The problem at this site is how to cover a surface that mixes long, flexible, positively charged side chains with a small hydrophobic patch and some exposed backbone. Polar groups give up water when they are buried and need partners in return, while nonpolar groups need a matching shape. The target is a 50S ribosomal protein L7ae-like protein from Eubacteriaceae, and the binder is a nanobody. All the structures and binding effects I describe are computed, and none has been measured.

Target sequence: MLKSFDANTIVVGTRQTVKMIKKDKVSRVYIAKDCDEPIQQRIANLCEEHGIEIEQVDTMEELGEAAGIERKTAAVAKLK

Starting nanobody: QVQLVESGGGVVQAGGSLRLSCAASGSGFSLDEMAWYRQAPGNVRRLVAAIEVEDGDTNYEDSVRGRFTISRDNAENTVSLQMNSLKPEDTAIYYCNVIYEDKDDPVELSSWGQGTQVTVSS

In silico complex, binder last:
């Protein structure tokens, strides 16, 4: 069961996650197991390239709820 | 919704070249990544190459690095895969994939093309 994030410590969504990874501001990435495989592959490749640990979460709904948003999301990035 | 049209597959001798093309069309979306995957008989579909729309960063499967080149035409939302020095092991159905966001709903989505057969004979 994923616990809620502190909103000040994360960015939400694949686009923001990728942006922050490229700015070297990410310490950990959370990815939903039920998002489309190409989305998982894109995030995994970027995390490997940048040496960022990735954690899988069961569903996009759970991840969105933990991030405090009213919609599902494929990815959340924990900021340094 | 994004519509994808693939072209360029065919039969070629080992050592030959092919160029695949995929055009993304539709309205109300913003592309994040365009990619090619392939699936050989009896295997899972695997990433071959991807290109990021914003900055053009590319990623390649190790077995194709140096032989295949992914590129994007900014004006037409078209991604191409130039395949050189083809080997029989490259025989597969090649699928175009795009990652995008709907302008009205920022949920991350992807779409697949129908696939195009590439056959490399020895």
């Amino acid at each position: 069961m994923l616990k809620s994030f502190d909103a000040n410590t994360i960015v939400v969504g694949t686009r923001q996650t990728v942006k922050m990874i490229k700015k070297d501001k990410v310490s950990r990435v959370y990815i939903a197991k039920d998002c489309d495989e190409p989305i998982q592959q894109r995030i995994a490749n970027l995390c490997e390239e940048h040496g960022i640990e990735i954690e899988q979460v069961d569903t996009m709904e759970e991840l969105g709820e933990a991030a405090g948003i009213e919609r599902k999301t494929a990815a959340v990035a924990k900021l340094k | 919704q994004v519509q994808l049209v693939e072209s360029g597959g065919g039969v070629v001798q080992a050592g030959g070249s092919l160029r695949l093309s995929c055009a993304a069309s539709g309205s109300g979306f913003s592309l994040d990544e365009m990619a090619w995957y392939r699936q050989a008989p009896g295997n899972v579909r695997r990433l071959v190459a991807a290109i990021e729309v914003e900055d053009g960063d590319t990623n390649y499967e190790d077995s194709v690095r140096g032989r295949f080149t992914i590129s994007r035409d900014n004006a037409e939302n078209t991604v191409s895969l130039q395949m050189n020095s083809l080997k029989p092991e490259d025989t597969a159905i090649y699928y175009c994939n795009v990652i995008y966001e709907d302008k009205d709903d920022p949920v991350e989505l992807s779409s697949w093309g129908q696939g195009t057969q590439v056959t490399v004979s020895s």

Numbering is sequential along each chain, with no antibody scheme applied. In the starting model, acidic residues in the binder's CDR loops pair with target R15, K22 and R42. Binder Y37, N97, I99, S110 and W112 gather around target P38, and binder E108 lies against target G13 and T14. Each trial modifies the best design so far.

Trial 1 is E108M, in CDR3. Relative to the starting design, it makes the nanobody a much poorer predicted binder. The glutamate hydrogen bonds to both the side chain and the backbone of target T14. Methionine packs against target T14, R15 and I39 but makes neither bond, and binder S30 also loses its backbone hydrogen bond to R15. The likely lesson is that nonpolar contact is a poor substitute for a carboxylate here.

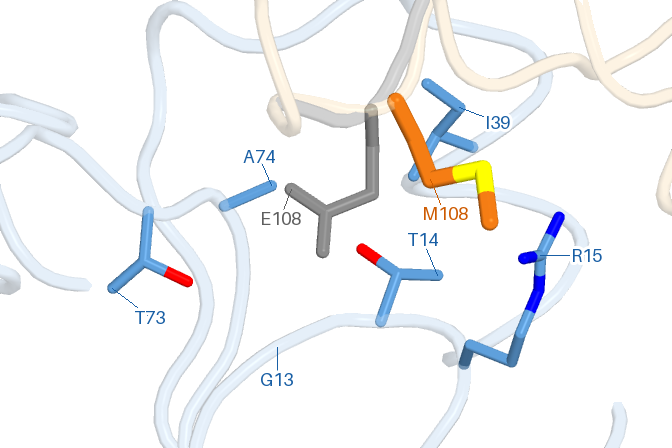
E108M near target G13, T14, R15 and I39, with the old side chain in gray, the new one in orange and target residues in blue. Dashes in these pictures mark polar contacts in a single prediction; the description keeps to bonds found in a majority of the models.

Trial 2 combines N97L and E101D, both in CDR3, and the pair is predicted to disfavor binding. Leucine at 97 sits against target P38, as asparagine does. The shorter acid at 101 keeps the salt bridge to target R15 but no longer packs along it, while binder D32 moves its own salt bridge from R15 to target R42. Lost packing may be the cost, but I can't separate the two mutations.

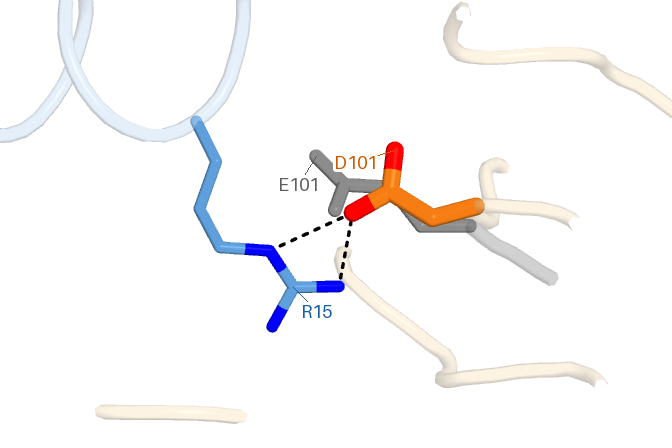
E101D beside target R15.

Under D57E, the CDR2 mutation in trial 3, the modelled interface becomes weaker. Either acid forms a salt bridge with target K22, but the extra methylene also brings the binder's carboxylate close to target E49. Repulsion between those like charges is a plausible explanation.

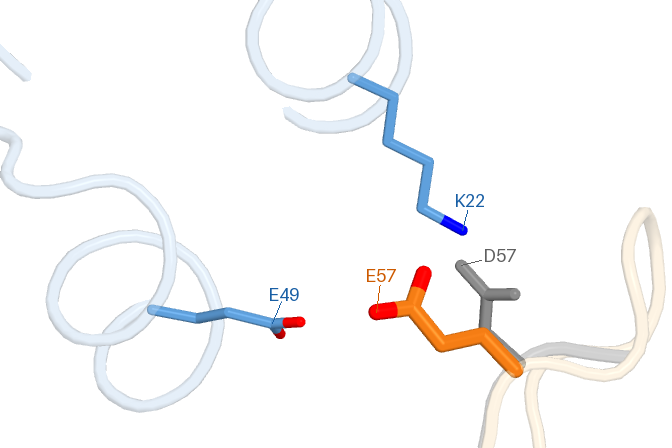
D57E with target K22 and E49.

Trial 4 makes P106R and S110Y in CDR3, and the computed verdict is reduced binding. Binder P106 only grazes target R71, and arginine finds no lasting partner. S110 hydrogen bonds to target D36 and packs against P38, whereas tyrosine instead hydrogen bonds to target T14 and leans on I39. The whole binder shifts, and its S30 and D32 lose their bonds to target R15. The ring may be too large for the serine's place, though losing the proline could also loosen the loop.

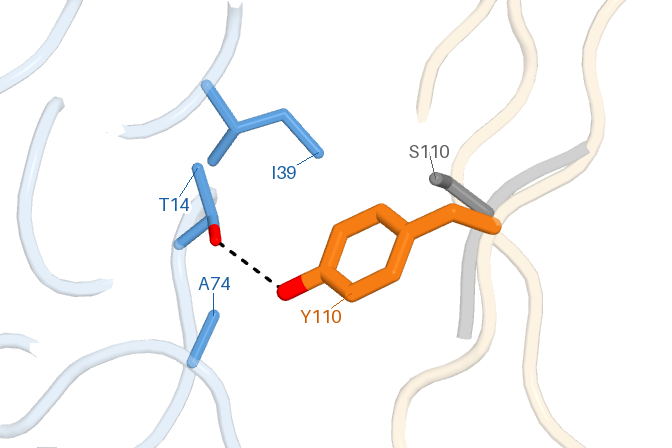
S110Y near target T14, I39 and A74, with the old binder laid onto the new pose.

When L109F is introduced in trial 5, the predicted complex is essentially no different. Leucine and phenylalanine at this CDR3 position both just brush target D36 and I39, so the ring probably has little to gain or disturb. The starting design remains the best design so far.

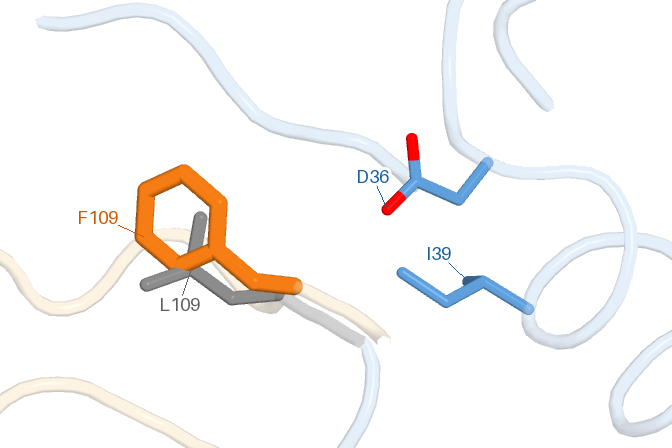
L109F beside target D36 and I39.

Trial 6, I99F in CDR3, seems to hurt predicted binding badly. Isoleucine nestles against target P38, I39 and R42 in the middle of the site. With phenylalanine, the binder can't be placed with confidence, so there are no new contacts to interpret. My guess is that a broad, flat ring doesn't fit the space.

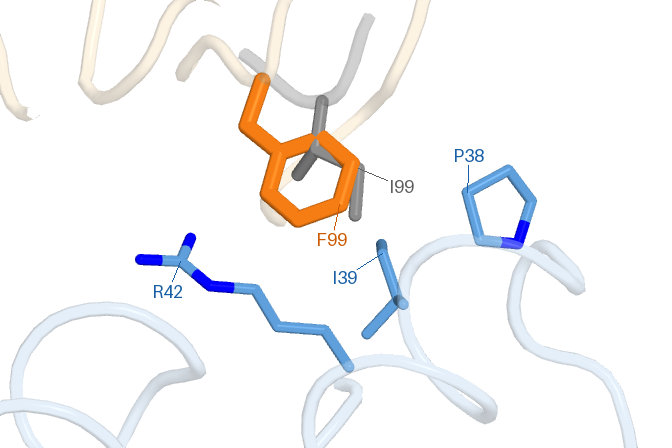
I99F with target P38, I39 and R42.

Trial 7 pairs D32E with E33Q in CDR1. Compared with the best design so far, the result is a better predicted binder. D32 forms a salt bridge with target R15, while the longer E32 packs along R15, hydrogen bonds to target T14 and pairs with target R42. Q33 keeps the packing on R42 but gives up the salt bridge, so that job effectively passes from position 33 to 32. Greater reach and less crowding of negative charge could both help, and this trial can't distinguish them. Both mutations carry forward.

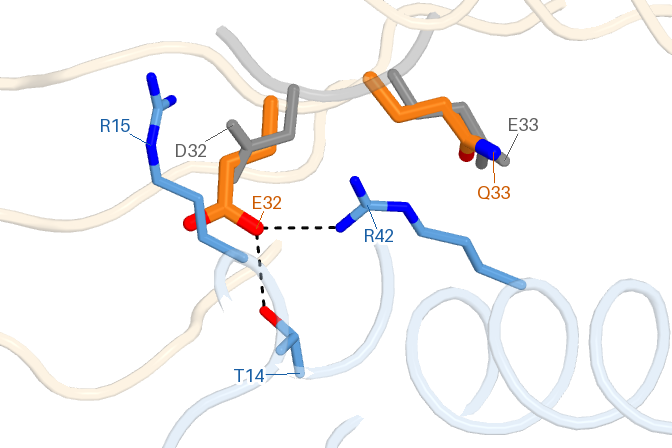
D32E and E33Q with target T14, R15 and R42.

Trial 8 applies E32Y to this new design, and it is computed to be about binding-neutral. Tyrosine still packs against target R15 but drops the hydrogen bond to T14 and the salt bridge to R42. Those polar contacts appear replaceable, perhaps because an aromatic ring is itself a good partner for arginine. E32 stays.

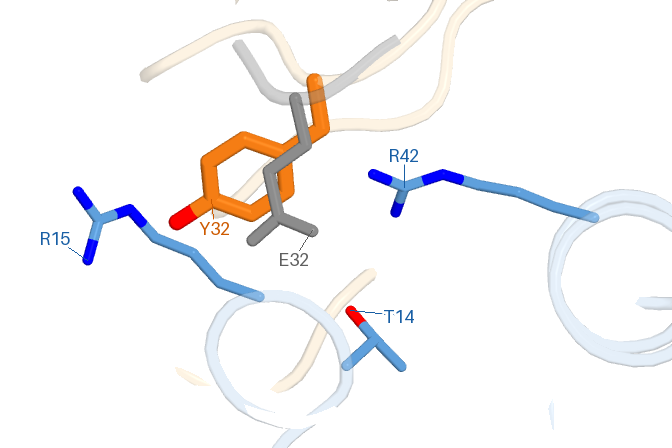
E32Y with target T14, R15 and R42.

With D57N in trial 9, the interface is expected to become weaker. Asparagine is nearly the same size as aspartate but has no charge, and the salt bridge to target K22 disappears with nothing steady in its place. Taken with D57E, this suggests that the position needs both a negative charge and a short side chain.

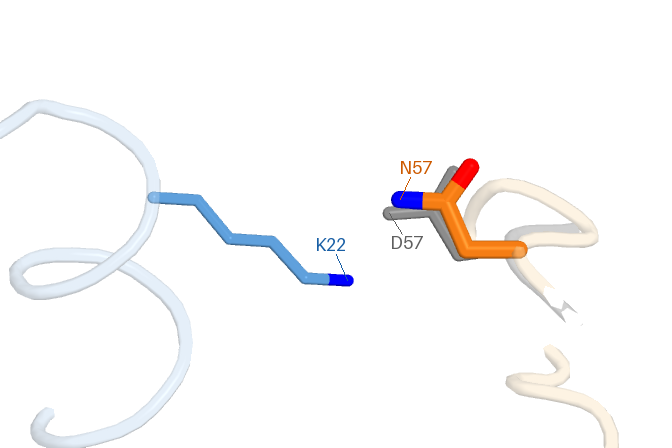
D57N beside target K22.

For trial 10, E54D in CDR2, the predicted verdict is improved binding. The glutamate has no consistent contact with the target, whereas aspartate forms a salt bridge with target R15. The backbone of binder L31 also gains a hydrogen bond to R15, and binder E108 gains one to target T73. A shorter side chain has fewer conformations, which may help hold the charge where the arginine can use it. D54 joins the best design so far.

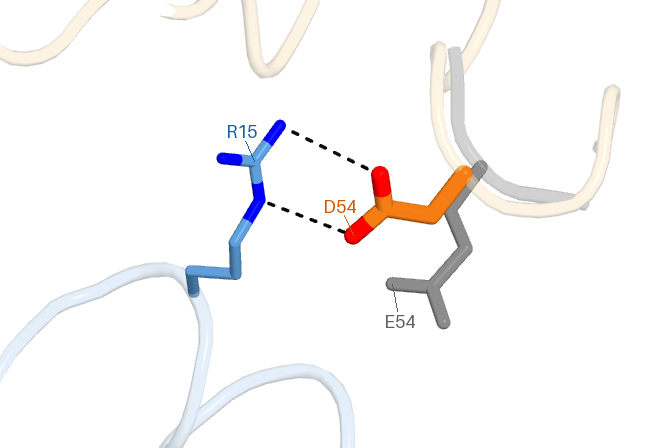
E54D beside target R15.

When E32D restores the original residue in trial 11, the modelled complex is weaker. Aspartate packs on target R15 and forms a salt bridge with it, but no longer reaches T14 or R42. Binder E108 also loses its hold on target T73 and A74. Since tyrosine is tolerated at 32, I suspect that side-chain length matters more than any particular bond. This also suggests that D32E contributes to the gain in trial 7.

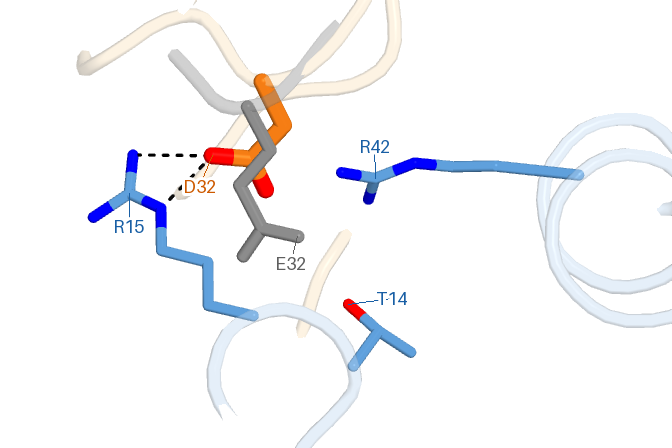
E32D with target T14, R15 and R42.

Trial 12, I99L, looks very damaging to predicted binding. Leucine packs against the same target residues as isoleucine, P38, I39 and R42, so the local contacts don't explain the size of the loss. Farther away, binder L31 loses its hydrogen bond to target R15, and binder E108 loses those to target T73 and A74. Moving the side-chain branch outward by one carbon may change how the whole binder seats.

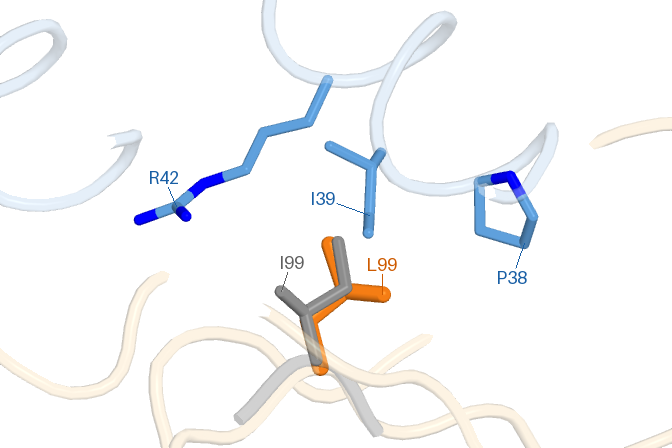
I99L with target P38, I39 and R42.

Trial 13 is I99K, which makes the nanobody a far poorer predicted binder than the best design so far. The model gives no trustworthy placement. Lysine would put a positive charge into a largely nonpolar spot next to target R42. Along with the phenylalanine and leucine results, this points to a need for isoleucine's compact, beta-branched shape.

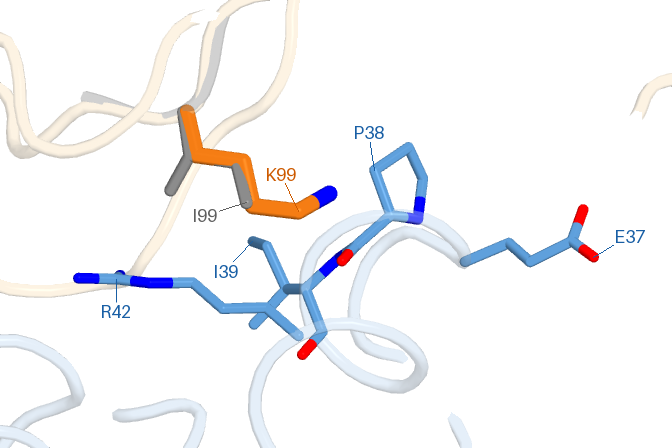
I99K near target E37, P38, I39 and R42, with the variant laid onto the earlier design's pose.

Trial 14 applies E108I, which is computed to disfavor binding. In the current design, the glutamate hydrogen bonds to target T73 and to the backbone of target T14 and A74. Isoleucine can only pack, here against T14 and I39, and binder S30, L31 and E32 lose their hydrogen bonds to the target too. As with methionine, the likely problem is that the target's donors are left without an acceptor.

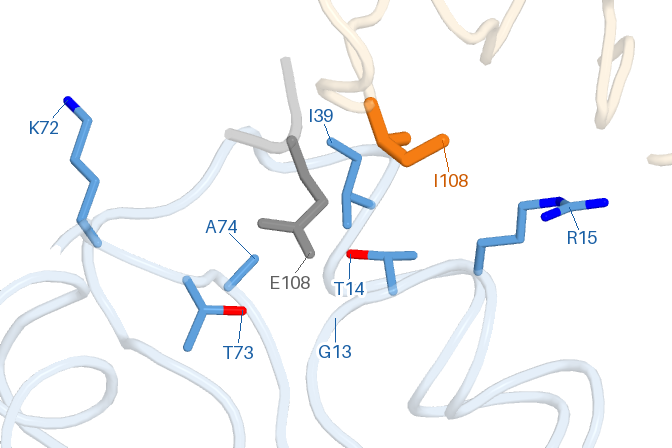
E108I near target T14, I39, T73 and A74.

Under I99L together with V107D in trial 15, the predicted interface becomes weaker. L99 retains the usual packing partners. Binder V107 rests on target K72, while aspartate hydrogen bonds to target T73 and the backbone of T14 and A74, the same groups E108 uses in the best design so far. The binder shifts and loses hydrogen bonds from CDR1. The penalty is smaller than for I99L alone, so V107D may partly compensate, but its effect alongside I99 is untested.

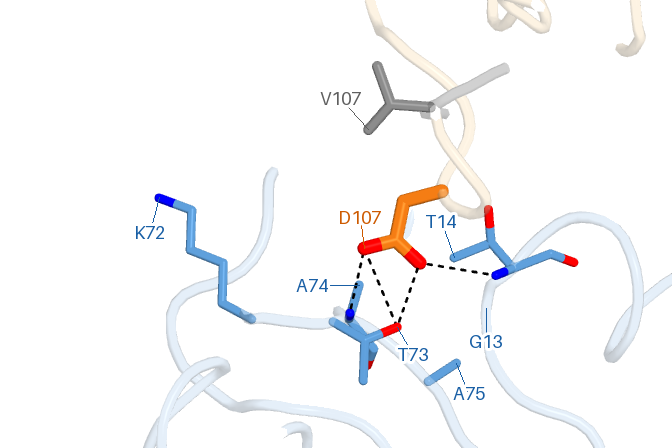
V107D near target T14, K72, T73 and A74, with the old binder laid onto the new pose.

Trial 16 is L109K, and the computed verdict is improved binding. Lysine, like leucine, makes only glancing contact with target D36 and I39, so the contacts don't account for the gain. It might offer longer-range attraction to D36, or simply suit a position on the rim better than leucine or phenylalanine does. K109 is kept.

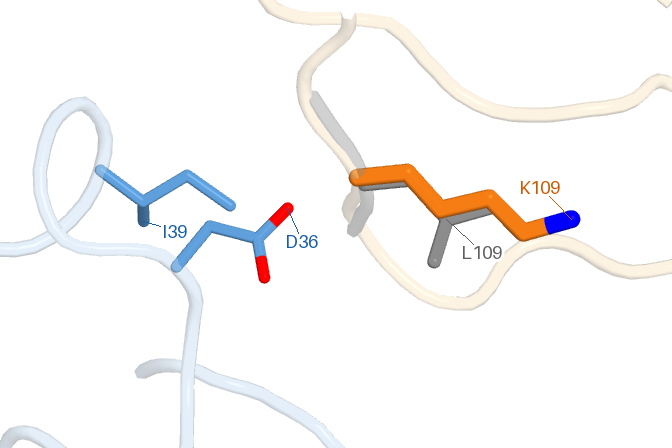
L109K beside target D36 and I39.

When E32D and Q33D are introduced together in trial 17, the modelled complex is much weaker. Position 32 again trades target T14 and R42 for a salt bridge with R15. D33 keeps the packing on R42 and adds a salt bridge to it, while binder D55 stops packing against target K22. The loss exceeds that of E32D alone, so Q33D probably adds a cost, although the background now includes K109. Neighboring short acids may repel each other enough to outweigh their salt bridges.

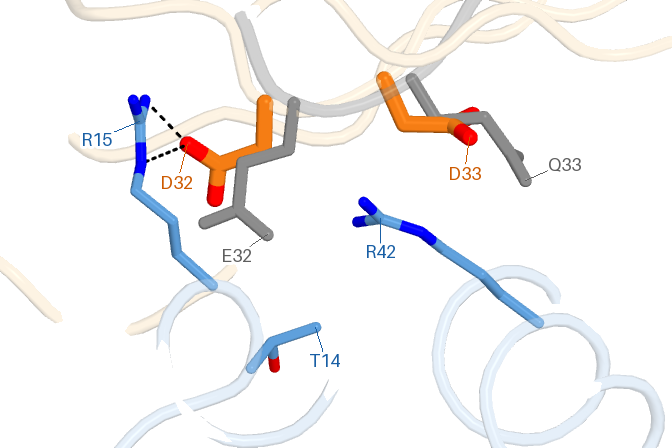
E32D and Q33D with target T14, R15 and R42.

The best design overall is the one from trial 16. It carries D32E, E33Q, E54D and L109K, has a confidently modelled interface, and is predicted to bind far better than the starting nanobody.

Final sequence: QVQLVESGGGVVQAGGSLRLSCAASGSGFSLEQMAWYRQAPGNVRRLVAAIEVDDGDTNYEDSVRGRFTISRDNAENTVSLQMNSLKPEDTAIYYCNVIYEDKDDPVEKSSWGQGTQVTVSS

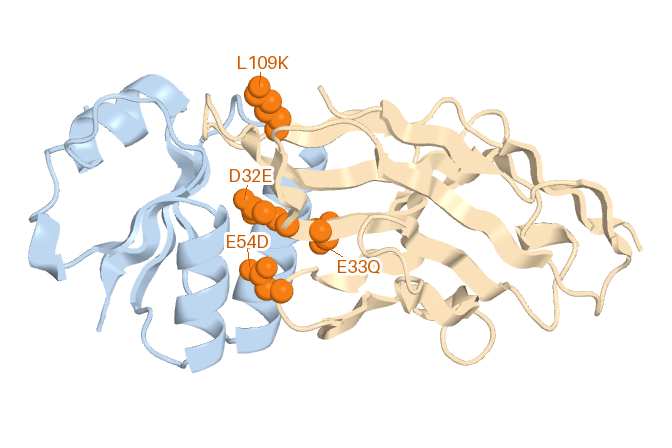
The whole final complex, with the target in pale blue, the binder in pale orange and the side chains that differ from the start as orange spheres.

For this target, the predictions favor a closely fitted nonpolar center surrounded by well-placed acids. Keep isoleucine at binder position 99 against target P38, I39 and R42, and keep glutamate at 108 to accept hydrogen bonds from the backbone of target T14 and A74. Use aspartate at 54 for target R15 and at 57 for target K22. Position 32 does best with a longer side chain, glutamate or tyrosine, next to a neutral glutamine at 33. Lysine is favored on the rim at 109. Binder S110 against target D36, and Y37, N97 and W112 around target P38, are sensible to retain, though none is tested alone.

The predictions argue against reshaping position 99, putting a hydrophobic residue at 108, lengthening or neutralizing the acid at 57, and placing aspartates side by side at 32 and 33. A salt bridge in the model is not enough to justify a mutation, because acids of different length at the same position repeatedly give different predicted outcomes.